Student: The starting minibinder is: SKTPEERADDILEEFSKYMSDDIKKDEDLKERFKDVMVELIKDGFGESFTPSPSEIKNFLNALAN

Its target is a thioesterase domain-containing protein: MRPTPPGPERFPAWTEEKLRIADTDLNGHINNGAIGALFEAGRGELLTEIAGLPQARAVAIALARVEIDYLRELHYPGRVRIGTFVARIGGSSFALQQGLFAGEACHAAALSVMVALDRETRRATAVPPALRAALERLQPP

The predicted pose of the binder on its target:
């Protein structure tokens, strides 16, 4: 199922990034790999904040899947905002929904599935209670 | 209908062709991969879960390290 991209009001967390000419093709369009990296920056900022929680130190968070919808071409130069919210929380996993915005226009949307791994065994493990609570605060109302 | 374990086996089999020979011989890594897929399927992500070869490769690297 392919959801409609959420509006900017749905996102509690934001990351701002400056577009780089190195990420463009010859026509000045930001390439798909760079768009993926922008979404990664958004996930990284959010996860870094919650990785400081004591219970989160026992787990590693791995990206199991990312789906990206490319909705509008993105042009250098400029700045973008990456909105991120927690779409679902499972027993050992959670999903992040993201939108890449230039001004009010959504240029791309991403759905990422993350899994909690035990740092020692590298096997799937339960999302710790402190991490779960932090993720719940990042779900849309 | 298939169990989460059976579906995880199908995923592992489908993407085994993108695994290096060293990864194919690593039974512990493959078991950990299957374990994660089972949990994702139980968490409700399995019906739309169709990872690309690059996603599988990145994920296997994360499990190995």
């Amino acid at each position: 199922m392919r959801p409609t991209p959420p509006g900017p009001e749905r996102f509690p967390a934001w990351t701002e990034e400056k577009l780089r000419i190195a990420d463009t093709d010859l026509n000045g369009h930001i390439n798909n790999g760079a768009i993926g990296a922008l979404f990664e920056a958004g996930r990284g900022e959010l996860l870094t904040e919650i990785a400081g929680l004591p219970q989160a130190r026992a787990v590693a968070i791995a990206l199991a899947r990312v789906e990206i919808d490319y909705l509008r071409e993105l042009h250098y130069p400029g700045r973008v905002r990456i909105g991120t919210f927690v779409a679902r929380i499972g027993g050992s996993s959670f999903a992040l929904q993201q939108g890449l915005f230039a001004g009010e226009a959504c240029h791309a949307a991403a759905l990422s599935v993350m899994v909690a791994l035990d740092r020692e065994t590298r096997r799937a493990t339960a999302v710790p209670p402190a991490l779960r609570a932090a993720l719940e605060r990042l779900q849309p109302p | 209908s298939k169990t989460p374990e059976e579906r995880a086996d199908d995923i592992l089999e489908e993407f085994s062709k993108y695994m290096s020979d060293d990864i194919k011989k690593d039974e512990d890594l493959k078991e950990r991969f299957k374990d994660v897929m089972v949990e994702l399927i139980k968490d409700g992500f399995g019906e739309s879960f169709t990872p690309s070869p690059s996603e599988i490769k990145n994920f296997l690297n994360a499990l190995a390290n």

How do they fit together?

Tutor: The binder's third and fourth helices and the loop between them cover target strands and nearby loops. Binder Asp43 hydrogen-bonds to the target's Gly91 to Ser93, while binder Val36, Phe45 and Phe59 lie on the strands. Target Arg65, Arg88, Arg122 and Arg123 add positive charge. All structures and outcomes here come from comparing computed predictions, not from measurement.

Student: Taking that as our template, the best design so far, what about Arg32Phe, Leu40Ile and Ala62Gly?

Tutor: Binder Arg32 rests against target Arg122 and Arg123, Leu40 grazes the target strands, and binder Ala62's backbone hydrogen-bonds to target Arg122. Predicted binding is reduced. The design cannot be placed reliably, so the cause is unclear.

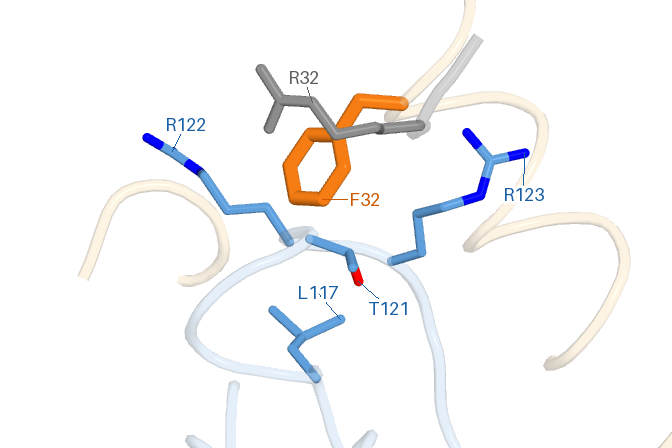
Arg32Phe near target Arg122 and Arg123, with the old side chain gray, the new one orange and target residues blue. In every panel, a dashed line is a polar contact in that particular model; a bond that most other predictions lack is treated as absent in the text.

Student: And Asp28Gln with Ser52Met?

Tutor: Asp28 brushes target Arg123, and Ser52 has no lasting contact. Predicted binding is essentially unchanged, and the template stays. Neither new residue engages the target, which probably explains it.

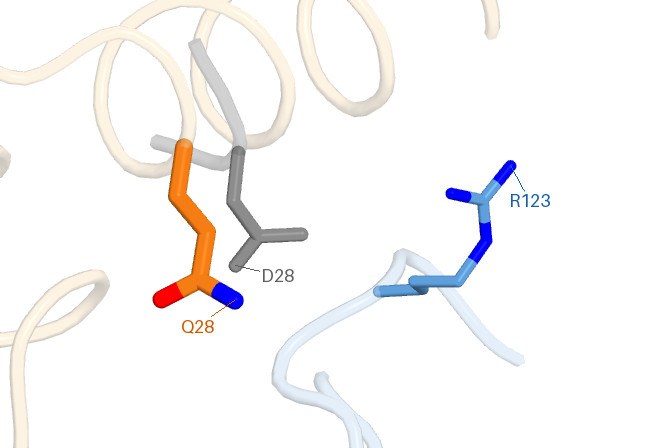
Asp28Gln beside target Arg123.

Student: What do Glu31Asp and Asp35Asn do?

Tutor: Both are in the third helix, where Glu31 forms a salt bridge with target Arg123 and Asp35 just reaches it. The modelled interaction gets stronger, and this becomes the template. Asp31 keeps the bridge, while Asn35 lies against Arg123 and hydrogen-bonds to the backbone of target Ala124. Its amide can donate a hydrogen bond where aspartate cannot, a plausible advantage.

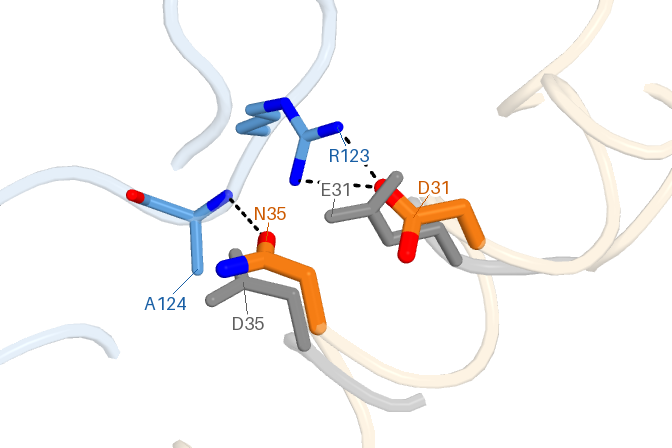
Asp35Asn and Glu31Asp with target Arg123 and Ala124.

Student: How about Arg32Tyr and Pro51Ala?

Tutor: Arg32 touches target Arg122 and Arg123 despite their like charge, and Pro51, in the binder's loop, skims target Arg65. The design comes out behind in the prediction. It has no dependable placement, but any relief of repulsion seems outweighed by altered packing or a looser loop.

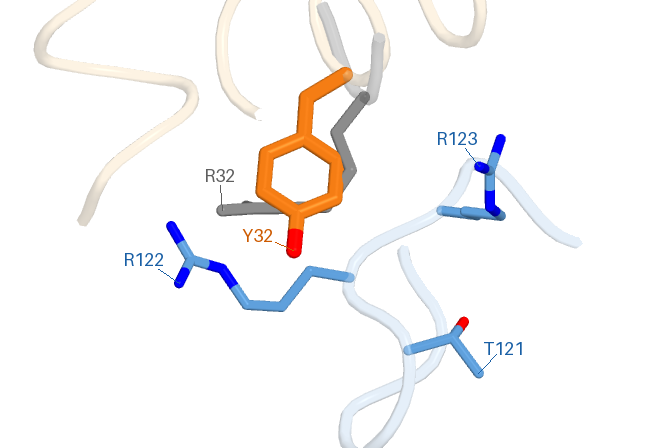
Arg32Tyr near target Thr121, Arg122 and Arg123.

Student: Phe49Ser with Glu55Ile?

Tutor: Both old residues lean on target Arg65, and Glu55, in the fourth helix, hydrogen-bonds to target Val66's backbone. The pair is predicted to be harmless, but is not kept. Ser49 loses contact, while Ile55 meets Val66 and binder Ser48 settles against Arg65, perhaps compensating.

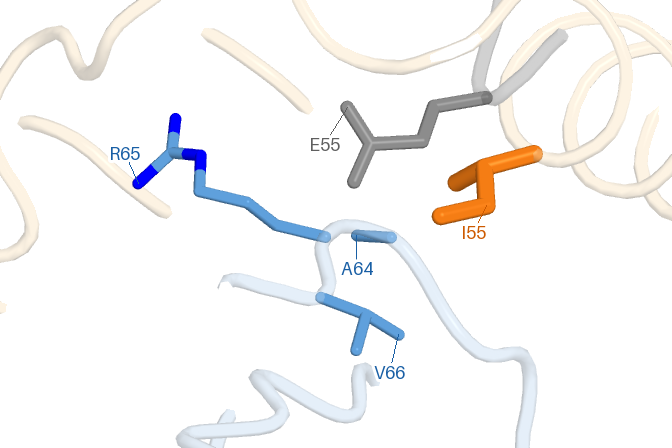
Glu55Ile beside target Ala64, Arg65 and Val66.

Student: What happens with Glu39Asp, Phe45Tyr and Phe59Tyr?

Tutor: Glu39 touches target Ala124, Phe45 nestles among target Arg88, Ser93, Phe94, Ala95 and Val113, and Phe59 covers target Ala64 and Val115. Predicted binding is greatly reduced, and no convincing complex forms. Burying hydroxyls on largely nonpolar surfaces may be costly, though no substitution is isolated.

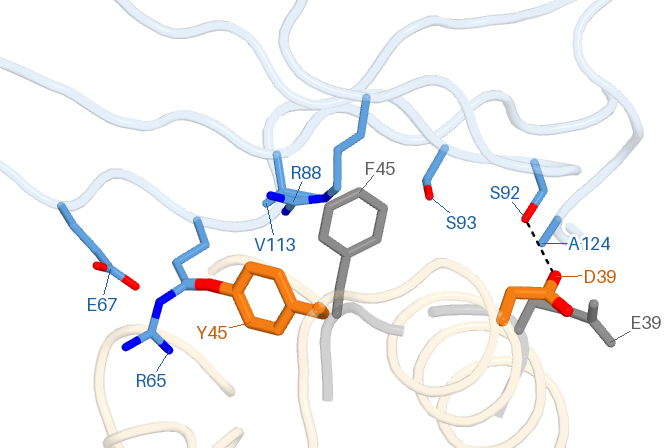
Phe45Tyr and Glu39Asp with target Arg88, Ser93, Val113 and Ala124.

Student: And Asp43Met with Phe59His?

Tutor: Asp43 hydrogen-bonds to the backbone of target Gly91, Ser92 and Ser93, and to the Ser93 side chain. Phe59 sits on its nonpolar patch. The modelled interaction gets much weaker, leaving the binder's position uncertain. Methionine cannot replace those bonds and histidine is more polar than phenylalanine, so both may contribute.

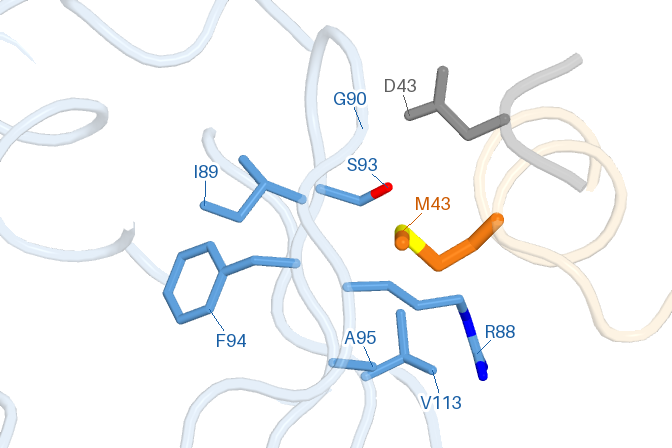
Asp43Met near target Arg88, Gly90 and Ser93.

Student: What of Asp31Trp and Ala64Trp?

Tutor: Asp31 pairs with target Arg123, and binder Ala64's backbone hydrogen-bonds to target Arg122. Together the substitutions are predicted to weaken binding. There is no trustworthy pose, but two bulky rings may fit poorly beside that target loop.

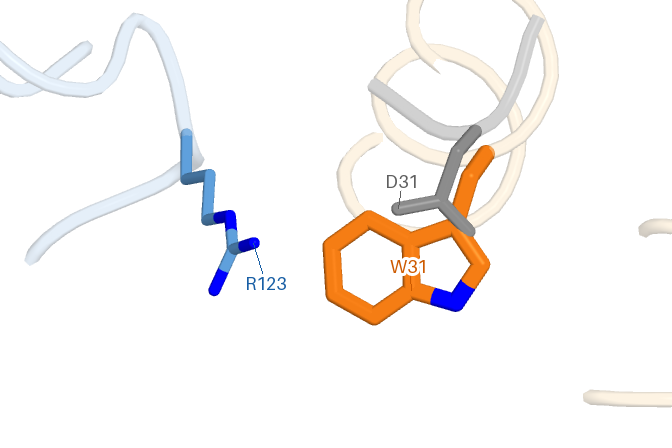
Asp31Trp beside target Arg123.

Student: Phe49Leu and Glu55Gln?

Tutor: Phe49 and Glu55 contact target Arg65, and Glu55 also bonds to target Val66's backbone. This design comes out ahead in the prediction and becomes the template. Leu49 only brushes Arg65, while Gln55 keeps the hydrogen bond and lies against Val66. A neutral amide may suit that strand better, though leucine could contribute too.

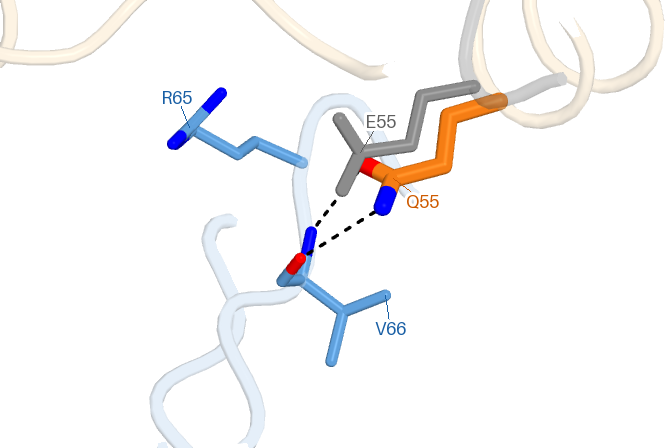
Glu55Gln with target Arg65 and Val66.

Student: How do Leu49His and Leu63Pro fare?

Tutor: Leu49 has that light contact with target Arg65, and binder Leu63 rests on target Leu117. The substitutions are predicted to be very harmful, with no settled binding position. Proline probably disrupts the fourth helix and its packing, although histidine's share is unknown.

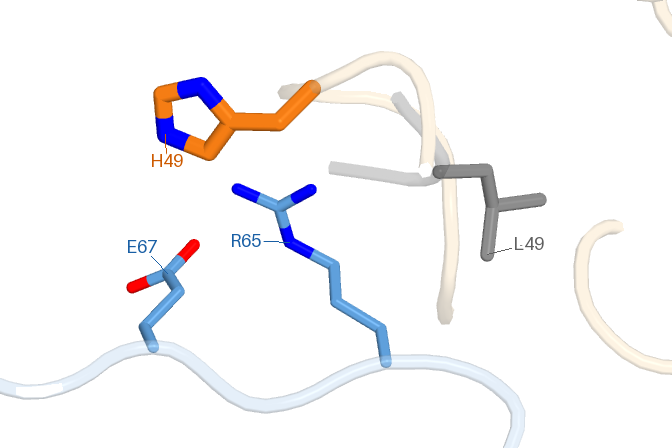
Leu49His overlaid on the template's pose, near target Arg65 and Glu67.

Student: What about Asn35Asp, Phe45Leu and Ala64Ser?

Tutor: Asn35 contacts target Arg123 and Ala124, Phe45 occupies its patch on the strands, and binder Ala64 bonds to target Arg122. Predicted binding is reduced. Asp35 and Ser64 lose the hydrogen bonds, and Leu45 no longer reaches target Ser93. These losses apparently outweigh a new salt bridge from binder Asp28 to target Arg123.

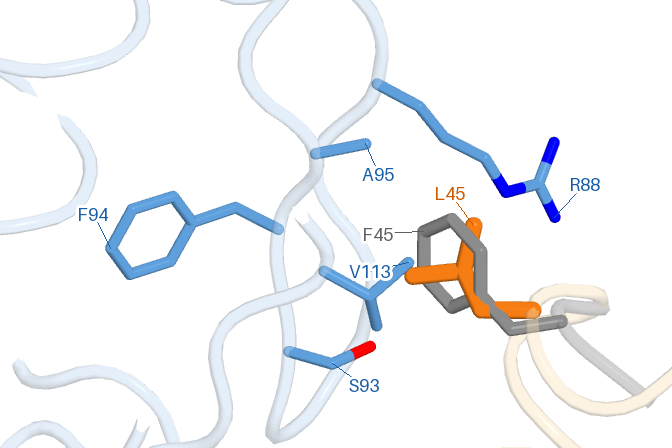
Phe45Leu among target Arg88, Ser93, Phe94, Ala95 and Val113.

Student: Asp43Leu with Phe45Met?

Tutor: Asp43 holds the target's Gly91 to Ser93, with Phe45 packed alongside. The design falls far behind in the prediction and cannot be positioned with confidence. The likely reason is that leucine's side chain makes no hydrogen bonds and methionine lacks the broad ring.

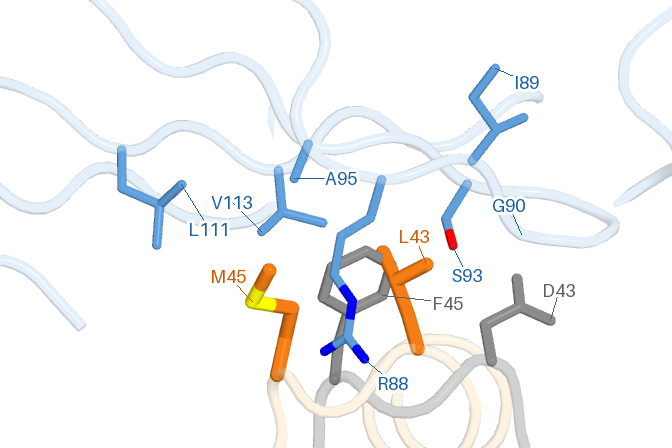
Asp43Leu and Phe45Met near target Arg88, Gly90, Ser93 and Val113.

Student: And Asp31Ile with Ala64Trp?

Tutor: Asp31 still bridges to target Arg123, and binder Ala64 bonds to target Arg122. Predicted binding stays about level, so the template stands. Both contacts fade, but binder Thr50 and Gln55 gain hydrogen bonds to target Arg65 and Ala64, respectively. The bridge thus seems dispensable, and Trp31 may have been the earlier problem, though the template differed then.

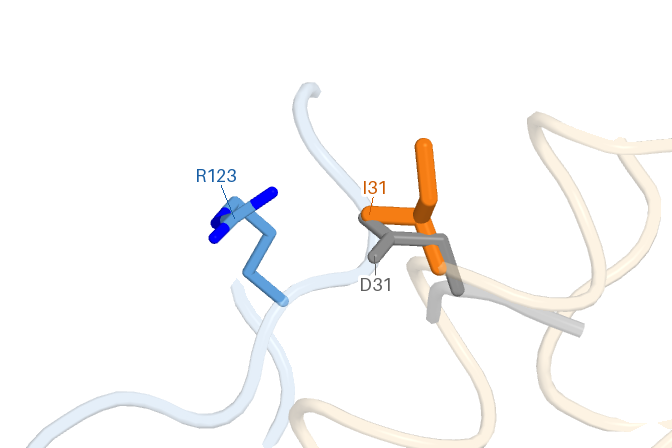
Asp31Ile beside target Arg123.

Student: What do Asn35Asp and Gln55Glu give?

Tutor: The two amides hydrogen-bond to the target backbone at Ala124 and Val66, and lie against target Arg123 and Val66. The modelled interaction gets weaker. Both hydrogen bonds survive, and binder Glu55 and Asp28 gain salt bridges to target Arg65 and Arg123, yet the amides' packing contacts go. The cost of stripping water from the acids may exceed what the bridges return.

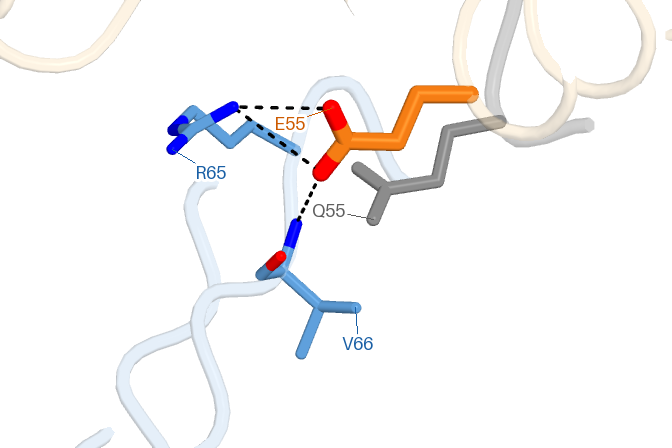
Gln55Glu with target Arg65 and Val66.

Student: Arg32Ile and Ser48Glu?

Tutor: Arg32 lies along target Arg122 and Arg123, and Ser48's backbone hydrogen-bonds to target Arg65. The prediction is about even, and neither is kept. Ile32 retains only Arg122. Glu48 keeps the backbone bond, bridges to target Arg88 and touches target Val113. The contacts don't explain why these additions bring no gain.

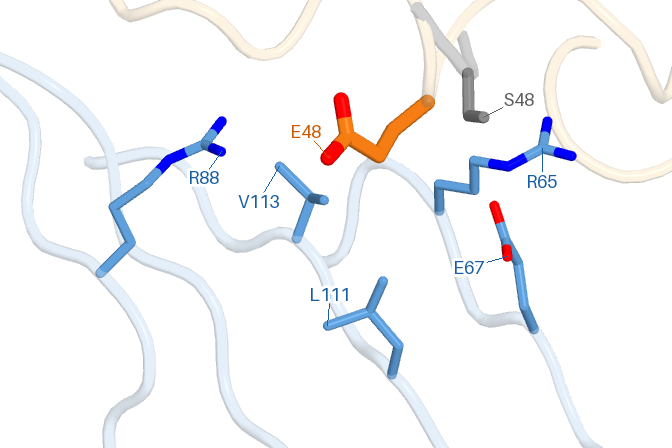
Ser48Glu near target Arg65, Arg88 and Val113.

Student: How does the design with Val36Lys, Phe45Val and Phe59Ala do?

Tutor: Val36, in the third helix, rests on target Val115, Phe45 fills its patch around target Phe94 and Val113, and Phe59 covers target Ala62, Ala64 and Val115. The three substitutions are predicted to weaken binding severely, and no reliable arrangement emerges. Shrinking both rings and putting a charge against a nonpolar surface probably undoes the central packing, though their separate effects are unknown.

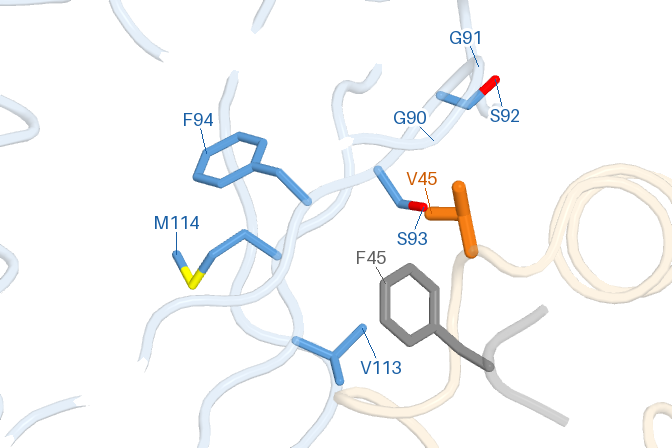
Phe45Val overlaid on the template's pose, near target Ser93, Phe94 and Val113.

Student: What about Met37Ile, Ser48Asn and Pro51Glu?

Tutor: Met37, in the third helix, makes no stable target contact. Ser48 has its backbone bond to target Arg65, which Pro51 grazes. Predicted binding is greatly improved, and all three are kept. Ile37 stays off the target. Asn48 retains the bond, rests against Arg65 and hydrogen-bonds to target Glu67, while Glu51 forms a salt bridge with Arg65. Binder Thr50 loses its bond to Arg65, and binder Val36 gains target Leu117. The loop's new polar contacts are the likeliest cause, but the credit cannot be divided.

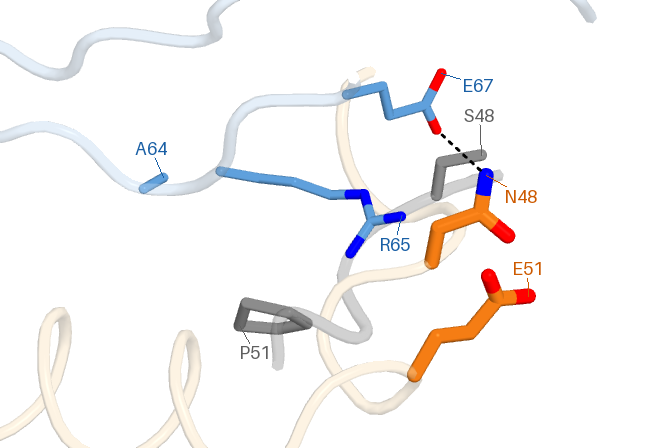
Ser48Asn and Pro51Glu with target Ala64, Arg65 and Glu67.

Student: Which design is best overall?

Tutor: That one, with a confidently modelled interface and predicted binding far stronger than at the start. It carries Glu31Asp, Asp35Asn, Met37Ile, Ser48Asn, Phe49Leu, Pro51Glu and Glu55Gln.

Its sequence is: SKTPEERADDILEEFSKYMSDDIKKDEDLKDRFKNVIVELIKDGFGENLTESPSQIKNFLNALAN

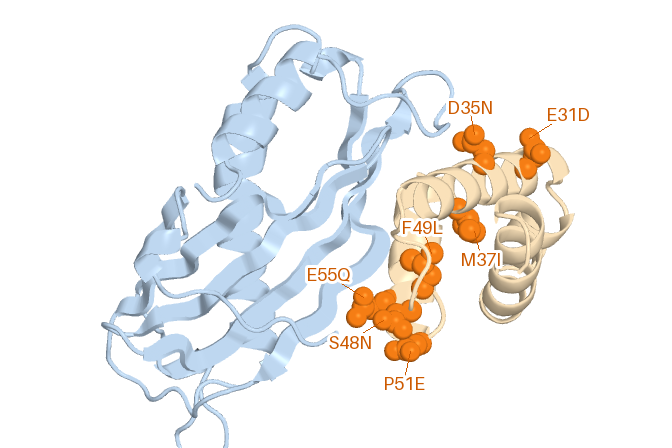
The whole final complex, with the target pale blue, the binder pale orange and side chains that differ from the start as orange spheres.

Student: So what does this target want from a binder?

Tutor: Substitutions came in groups, so each position's role is inferred. The predictions favor a binder core of Asp43, hydrogen-bonded to target Gly91 through Ser93, and Phe45 and Phe59 on the strands, supported by nonpolar Val36 and Leu63. Around it, they favor amides at binder positions 35 and 55 facing the target backbone, and Asn48 and Glu51 engaging target Arg65, with Asn48 also reaching target Glu67. Binder positions 31, 32 and 49 allow some variation.

They disfavor nonpolar replacements for Asp43, smaller or more polar replacements for those phenylalanines, aromatic rings at position 32, and proline in the fourth helix. Although the site is rich in arginine, the predictions do not reward every added acid: the amides are preferred at 35 and 55.